Biochemist: One phenylalanine stands out at this site: a greasy aromatic ring on a helix of the target, with a tyrosine three residues further along and lysines in the loops around it. The target is the DUF3990 domain-containing protein from Bacillus, and the sequence may be only one domain of it. The binder is a 68-residue minibinder.

Target sequence: MLRAEDVKFDVTIIGFHGTLLEKAKKIIADKKFEFSEYRKDHWLGQGIYFFREDYHQAKAWALTKVKRQKENGAILKTILKVDKSSVLNLDARDDLIFFTEFKKEFVKYCTENKIKLSADPNVFRCTICDELPQEIKVIQRTFPGEGYFNGDLKEIDLVLHGVQVCVRDKSLIDFKQTNICGVVNYIPPIVSKNTKKRRKKRIFSNKE

Starting binder: MRLIEFLRSRGPTTFFEGVVAFFEWIREEGLEDASDEEIARLLREVAREFGIERSENSLLEMYREQRR

This is the structural model for those sequences.
């Protein structure tokens, strides 16, 4: 047992996932999330990502996909019930201490086996997270939410942070408690009067 | 010895431990000069043992970063 607990009990995590509307419909119909394409620098390793209790960050994430793909977006809501011992909460000091000791052992193992580790903190953290025991099914961490409320609330030292959860075990997602709770419409840009001027090339040597 | 038999004899419990065992196996079998395609195929076998879905290209990049 990675972190001994005297009493086992479930915790409830409400998560929001921003994506494209057609993908969200497919997830609901198929009752299946697919992992994102592998990336060596996912914030908390490979898994299905949710914003914990933060609909608006999930909506902002959906909007980035809407603009990129020129398709409608959606926000999925799910409710996860998971044993507390399966959640690694990197905002809790005891769990952060565990993670630090795990990292030290991992680095020692790599050194002893002449394995190189990335100097990029994001890649390094992703690698450590991916190596965590399978009994850790969810990783939670608060990331700075710069760009949302950075200005007006700074004077009273209130800054919005984003709490993310990475679900490493897809079987935790209960599709009876998963639904589309919001839609983000693609709105094509308004055509402006901006004209593209084509400059006549003054190619002294070969044109005009 | 076949790669899978070797992995099971070493008893890796994580994918990365499996990759370390893979490097040991390559050295013991004298396969340091194997083609990129063969390395990628073999690494997919390691990934399968741990239920990891990674592309051959991603696995090969990992191997190349560890180069000798």
């Amino acid at each position: 047992m990675l972190r001994a607990e005297d009493v086992k009990f479930d915790v409830t995590i409400i998560g929001f996932h921003g994506t494209l509307l057609e993908k969200a419909k497919k997830i609901i119909a198929d009752k299946k999330f697919e992992f994102s394409e592998y990336r060596k620098d996912h914030w908390l390793g490979q898994g299905i990502y949710f914003f914990r209790e933060d609909y608006h960050q999930a909506k902002a994430w959906a909007l980035t996909k809407v603009k990129r793909q020129k398709e409608n977006g959606a926000i999925l809501k799910t409710i996860l019930k998971v044993d507390k011992s399966s959640v690694l909460n990197l905002d809790a000091r005891d769990d952060l201490i565990f993670f630090t000791e795990f990292k030290k052992e991992f680095v020692k193992y790599c050194t002893e086996n002449k394995i190189k580790l990335s100097a990029d903190p994001n890649v390094f953290r992703c690698t450590i997270c991916d190596e965590l025991p399978q009994e850790i099914k969810v990783i939670q961490r608060t990331f700075p939410g710069e760009g949302y409320f950075n200005g007006d609330l700074k004077e009273i030292d209130l800054v919005l942070h984003g709490v993310q959860v990475c679900v490493r075990d897809k079987s935790l997602i209960d599709f009876k408690q998963t639904n589309i709770c919001g839609v983000v419409n693609y709105i094509p840009p308004i055509v402006s009067k901006n004209t593209k001027k084509r400059r006549k090339k003054r190619i002294f040597s070969n044109k005009e | 010895m076949r790669l899978i038999e070797f992995l099971r004899s070493r008893g890796p419990t994580t994918f990365f431990e499996g990759v370390v065992a893979f490097f040991e196996w390559i050295r013991e079998e004298g396969l340091e000069d194997a083609s990129d395609e063969e390395i990628a195929r073999l690494l997919r076998e390691v990934a399968r043992e741990f239920g990891i879905e990674r592309s051959e290209n991603s696995l090969l990049e990992m191997y190349r970063e560890q180069r000798r």

Structural biologist: That phenylalanine is the target's F106, and the tyrosine is Y109. The site also includes the target's E131, which is acidic, and K40, K114 and K116, which are basic, so both greasy and charged side chains matter. Structures and binding outcomes alike are computer predictions here, not assay results. The starting binder has no reliably predicted pose, so its contacts can't be read.

Biochemist: Take a double mutant first: F to R at position 15, in the binder's helix 2, and S to W at position 58, in helix 4. How does it fare?

Structural biologist: It is predicted to weaken binding, so the parent sequence stays as it is. Neither version gives a pose that can be trusted, so no contact explains the drop, and the two mutations can't be separated.

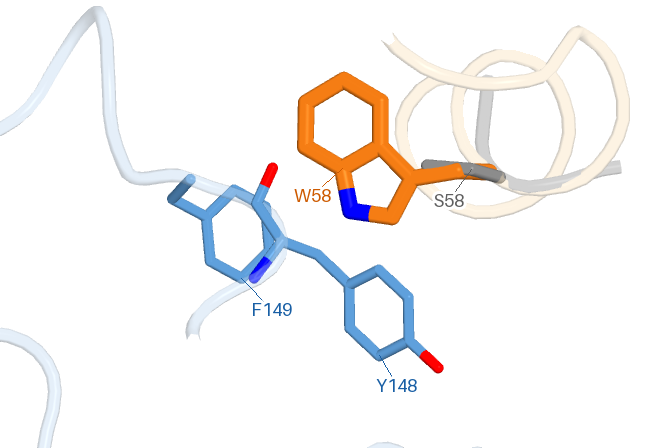
Close-up of S to W at position 58, with the old side chain in gray, the new one in orange and the target's Y148 and F149 in blue. Throughout, dashed lines are the polar contacts of just the one model drawn; the text counts only contacts that most of the models share.

Biochemist: What about R to E at position 2, in a loop at the start of the chain, together with S to D at position 58?

Structural biologist: Again the mutant is predicted to weaken binding, and the parent sequence is kept. Both mutations add negative charge, but without a dependable pose it is unclear whether that matters.

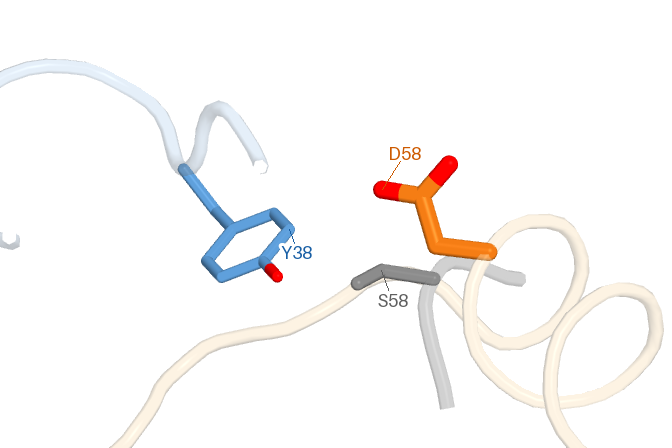
Close-up of S to D at position 58, with the target's Y38.

Biochemist: Now two gentler changes in helix 2: F to Y at position 16 and V to L at position 20.

Structural biologist: This pair, too, is predicted to weaken binding, and it is not carried forward. The model still offers no firm contacts, so the loss can't be assigned to either residue.

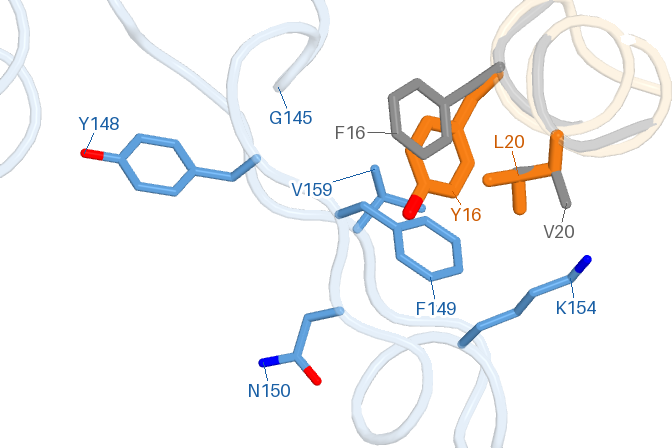
Close-up of F to Y at position 16 and V to L at position 20, with the target's G145, Y148, F149, N150, K154 and V159.

Biochemist: Next is a single mutation, E to R at position 17, also in helix 2. It reverses the charge.

Structural biologist: The mutant is predicted to strengthen binding and becomes the parent sequence. What E17 did beforehand is unknown, but R17 now lies against the target's Y109. A likely reason is that a long, positively charged side chain suits the electron-rich face of an aromatic ring.

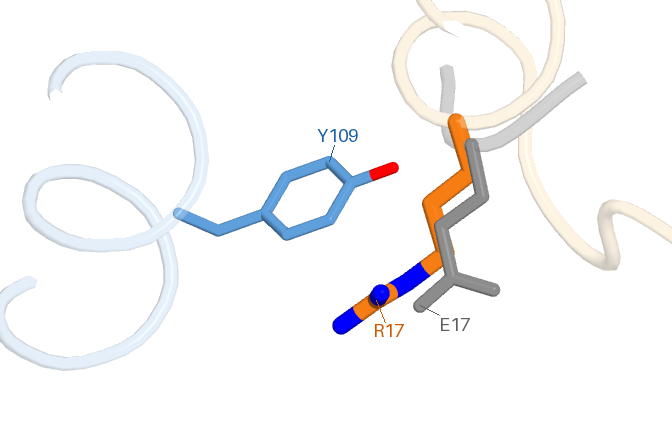
Close-up of E to R at position 17, with the target's Y109.

Biochemist: Does it have to be arginine? Consider R to K at position 17.

Structural biologist: Binding is predicted to stay about the same, and the parent sequence keeps R17. K17 still rests on the target's Y109, which fits the idea that length and positive charge are what count. Other contacts shift: the binder's F16 gains Y109 and C110 but loses L117, E61 gains a salt bridge with K40, and the backbone of F15 loses its hydrogen bond to E131.

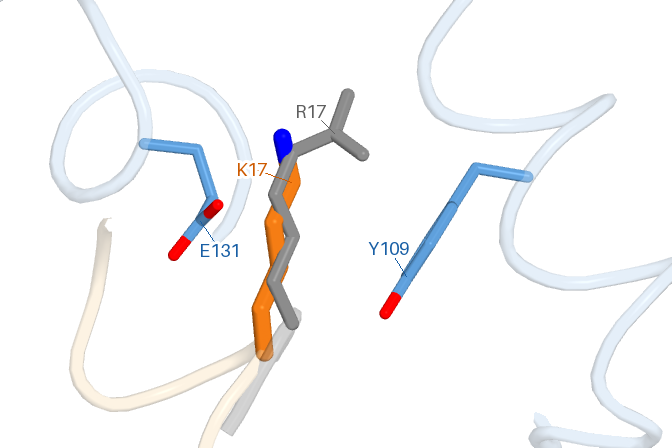
Close-up of R to K at position 17, with the target's Y109 and E131.

Biochemist: Back to position 16, with F to K.

Structural biologist: That mutation is predicted to weaken binding greatly, so F16 stays in the parent sequence. F16 nestles among the target's F106, I115, L117, T127 and E131, and its backbone hydrogen-bonds to E131. With K16 the confident pose is gone, probably because a charged chain is a poor match for such a largely greasy pocket.

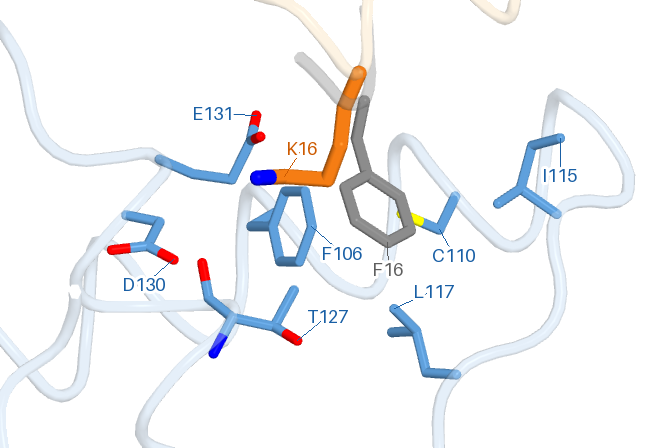
Close-up of F to K at position 16, laid onto the earlier pose, with the target's F106, C110, I115, L117, T127, D130 and E131.

Biochemist: And F to Y at position 16, this time alone and beside R17?

Structural biologist: Now it is predicted to strengthen binding, and Y16 joins the parent sequence. The ring keeps its contacts with the target's F106, I115, T127 and E131, as well as the backbone hydrogen bond to E131, while L117 drops out. No new contact accounts for the gain. The same mutation sat in a weaker pair earlier, but there it came with V20L and without R17.

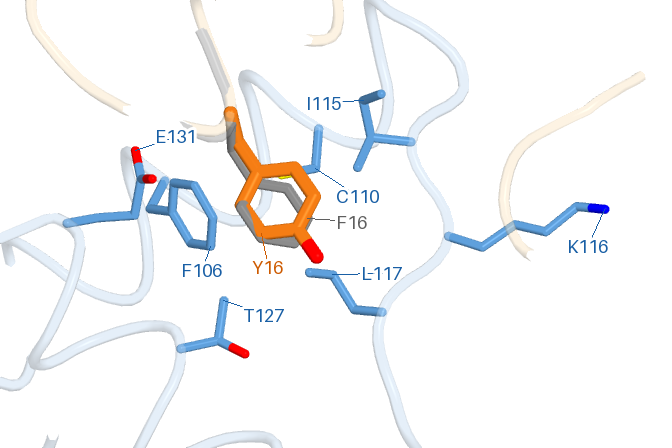
Close-up of F to Y at position 16, with the target's F106, C110, I115, K116, L117, T127 and E131.

Biochemist: Then a pair in separate helices: F to L at position 15 and E to K at position 65, in helix 4.

Structural biologist: Together they are predicted to weaken binding severely, and the parent sequence is unchanged. Before, the backbone of F15 hydrogen-bonds to the target's E131, and E65 sits at the edge of contact with K40 and K116. The mutant has no reliable pose. K65 would put positive charge near two target lysines, which may contribute, though L15 can't be cleared.

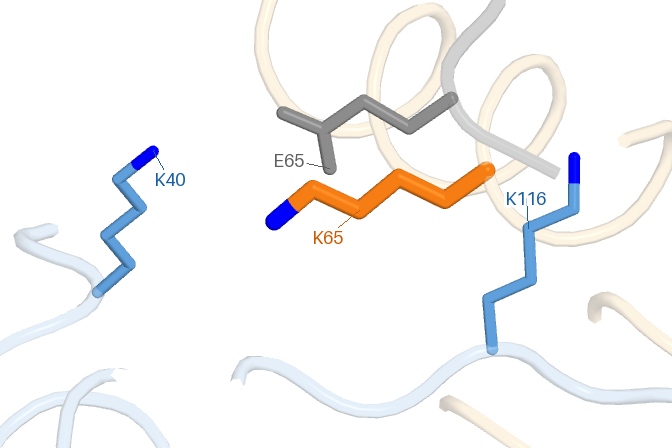
Close-up of E to K at position 65, laid onto the earlier pose, with the target's K40 and K116.

Biochemist: Position 17 again, now R to I.

Structural biologist: It is predicted to weaken binding by a wide margin, so R17 remains. The arginine's contact with the target's Y109 can no longer be placed with confidence. Isoleucine is greasy but shorter and uncharged, which suggests that grease alone can't stand in for arginine or lysine here.

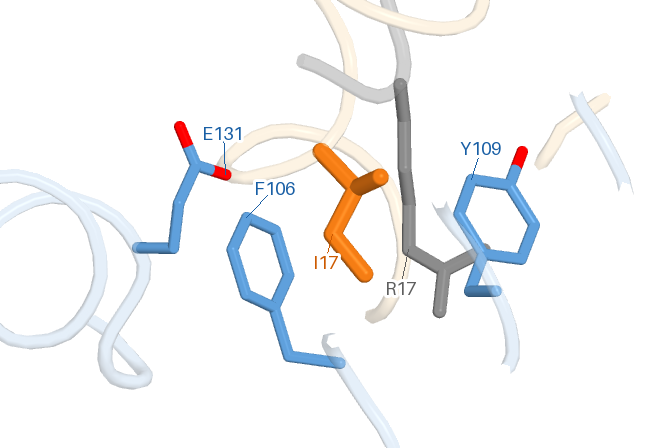
Close-up of R to I at position 17, with the target's F106, Y109 and E131.

Biochemist: What of T to S at position 14, in the loop before helix 2, with R to A at position 68, the last residue?

Structural biologist: This double mutant is predicted to strengthen binding and becomes the parent sequence. S14 keeps what T14 had, a hydrogen bond to the target's E131 and packing against it. R68 has no lasting contact, whereas the backbone of A68 hydrogen-bonds to K116. Removing a positive charge near that lysine may help, but the pair doesn't show which mutation matters.

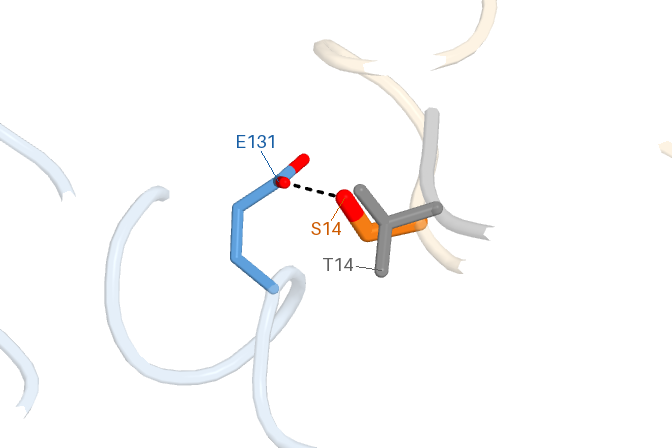
Close-up of T to S at position 14, with the target's E131.

Biochemist: Y to S at position 16 swaps the ring for a small polar group.

Structural biologist: Binding is predicted to weaken sharply, and Y16 is retained. S16 keeps the backbone hydrogen bond to the target's E131 and even adds a second hydrogen bond to it. Yet of Y16's packing partners only F106 remains; I115, T127 and E131 are lost. Serine is probably too small to fill the space. Nearby, S14 no longer packs on E131, and F15 loses its backbone hydrogen bond there.

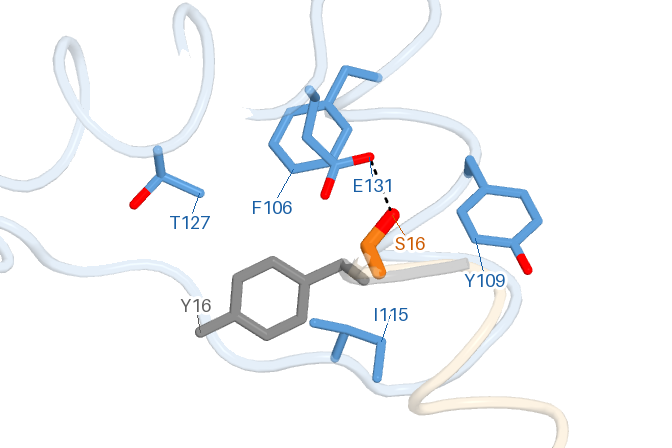
Close-up of Y to S at position 16, with the target's F106, Y109, I115, T127 and E131.

Biochemist: Consider R to E at position 17 alongside S to H at position 58.

Structural biologist: The pair is predicted to weaken binding greatly, so neither mutation is kept. R17 starts out against the target's Y109, while S58 only grazes Y38; in the mutant neither position can be placed reliably. Losing the positive charge at position 17 is a plausible cause, but H58 is not ruled out.

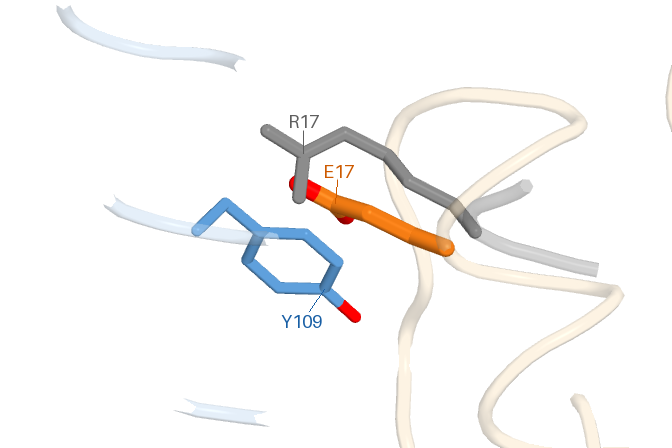
Close-up of R to E at position 17, with the target's Y109.

Biochemist: Now V to Y at position 20, one helical turn along from position 16.

Structural biologist: This one is predicted to weaken binding heavily, and V20 stays. The valine packs against the target's Y109, N113 and I115, and with tyrosine the confident pose disappears. The likely problem is size: the space that holds valine may not admit a much larger ring.

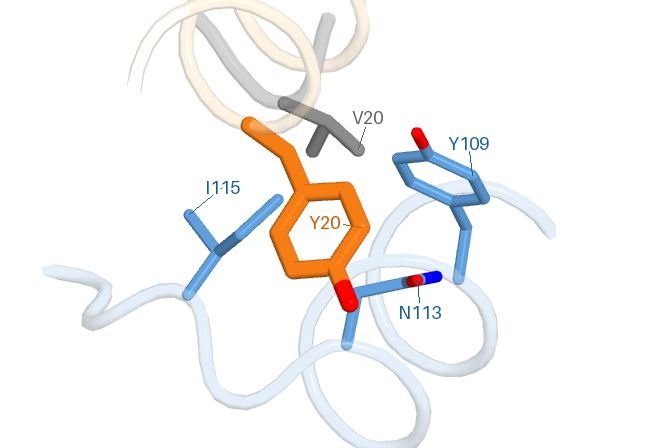
Close-up of V to Y at position 20, with the target's Y109, N113 and I115.

Biochemist: Two neighbors change together next: Y to E at position 16 and R to P at position 17.

Structural biologist: The result is a large predicted weakening, and the parent sequence holds. Y16's packing on the target's F106, I115, T127 and E131 and R17's on Y109 both lose their confident placement. Glutamate would bring negative charge towards E131, a probable penalty, but the share due to P17 is unknown.

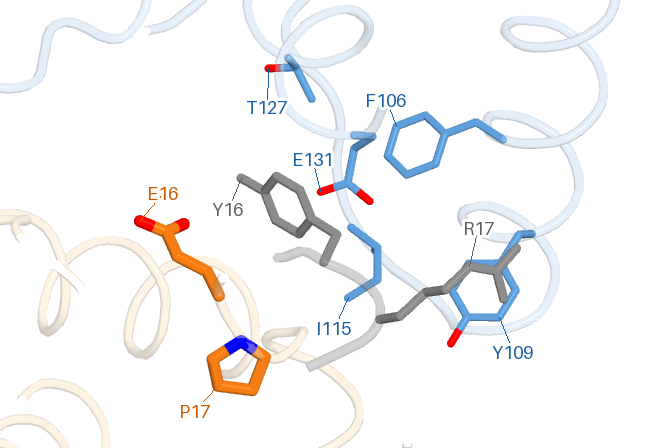
Close-up of Y to E at position 16 and R to P at position 17, laid onto the earlier pose, with the target's F106, Y109, I115, T127 and E131.

Biochemist: Further from the center, try R to S at position 2 and F to M at position 50, in helix 3.

Structural biologist: Together they are predicted to strengthen binding, and the double mutant becomes the parent sequence. The contacts don't explain why. Position 2 has no lasting contact before or after, and M50 merely brushes the target's Q134 where F50 touches nothing steadily. Elsewhere, E53 loses its packing on F35, and E65 loses a backbone hydrogen bond to K116.

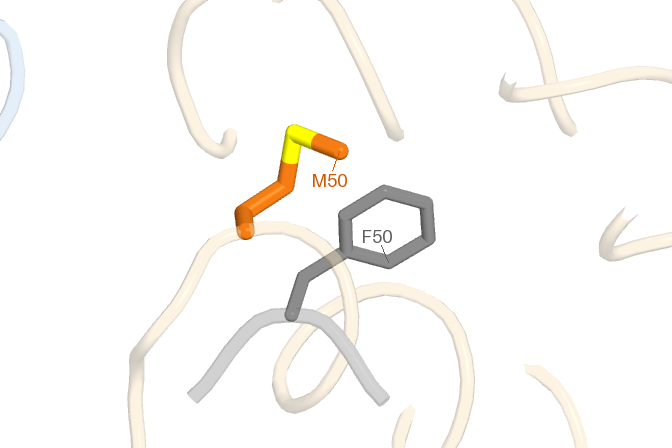
Close-up of F to M at position 50, with no target residue near enough to be drawn.

Biochemist: And S to N at position 14 with R to M at position 54, in the loop before helix 4?

Structural biologist: That mutant is predicted to weaken binding strongly, so S14 and R54 stay. N14 keeps its contacts with the target's E131 and adds a hydrogen bond to that residue's backbone. M54 still packs on Y38 but can't keep R54's hydrogen bond to it, which may be the cost. V20 also loses I115, and the two mutations remain unseparated.

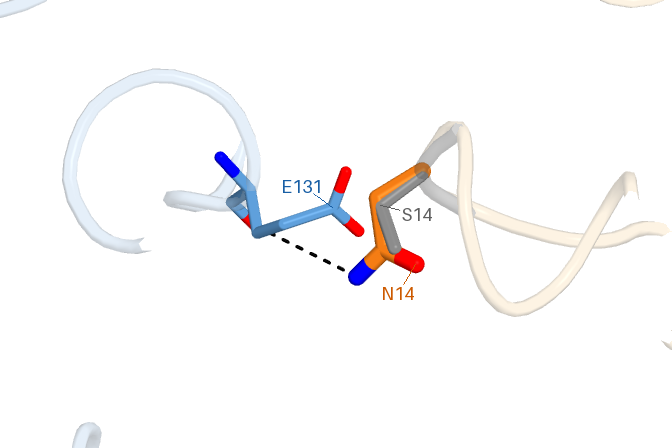
Close-up of S to N at position 14, with the target's E131.

Biochemist: Finally, R to Q at position 17 and V to A at position 20.

Structural biologist: The pair is predicted to weaken binding, and the parent sequence stands. On paper the contacts survive: Q17 still meets the target's Y109, A20 still meets Y109, N113 and I115, and F23 gains I115. So the contact list doesn't explain the loss, though glutamine's missing charge may play a part.

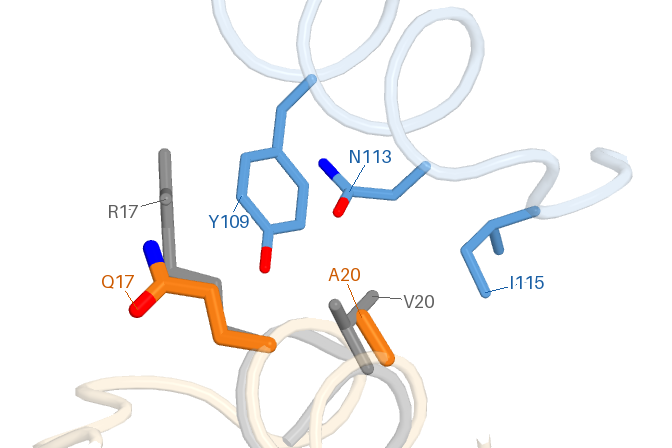
Close-up of V to A at position 20 and R to Q at position 17, with the target's Y109, N113 and I115.

Biochemist: Which sequence does that leave as the best, and how does it compare with the start?

Structural biologist: It is the parent carrying S2, S14, Y16, R17, M50 and A68, predicted to bind far more strongly than the start, with a confident interface.

Best design: MSLIEFLRSRGPTSFYRGVVAFFEWIREEGLEDASDEEIARLLREVAREMGIERSENSLLEMYREQRA

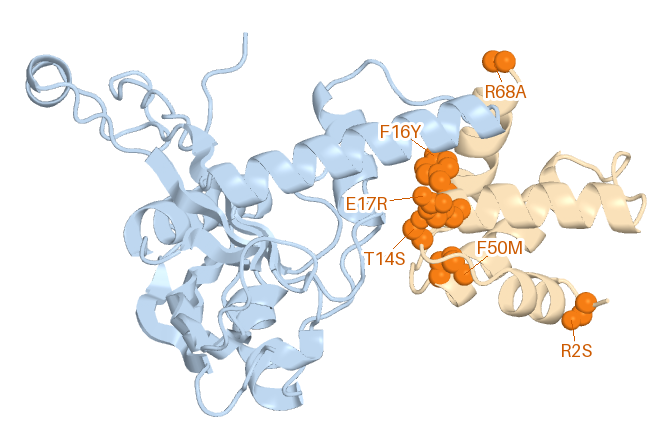
The whole complex, with the target in pale blue, the binder in pale orange and the side chains that differ from the start as orange spheres.

Biochemist: So what does this target want from a binder?

Structural biologist: The predictions favor a helix 2 that presents three different side chains. Position 16 needs an aromatic ring among the target's F106, I115, T127 and E131: Y is favored over F in the later parent, while K and S each cost a great deal. Position 17 wants a long, positively charged chain on Y109. R and K are equivalent there, I does badly, and E, P and Q appear only in weaker pairs. Position 20 suits V; Y is strongly disfavored, and L and A are untested alone.

Around that core, a small hydroxyl side chain at position 14 serves E131, and R54 hydrogen-bonds to Y38. E65 forms a salt bridge with K40, so an acid looks sensible there. Q66, never varied, packs on I115 and K116 and hydrogen-bonds with K116's backbone, and A68 adds a backbone hydrogen bond to K116.

What to avoid is charge or a very small side chain at position 16, loss of positive charge at position 17, and bulk at position 20. More positive charge near the target's lysines also looks risky, though that rests on paired mutations. The gain from S2 and M50 remains unexplained, so it offers no general rule.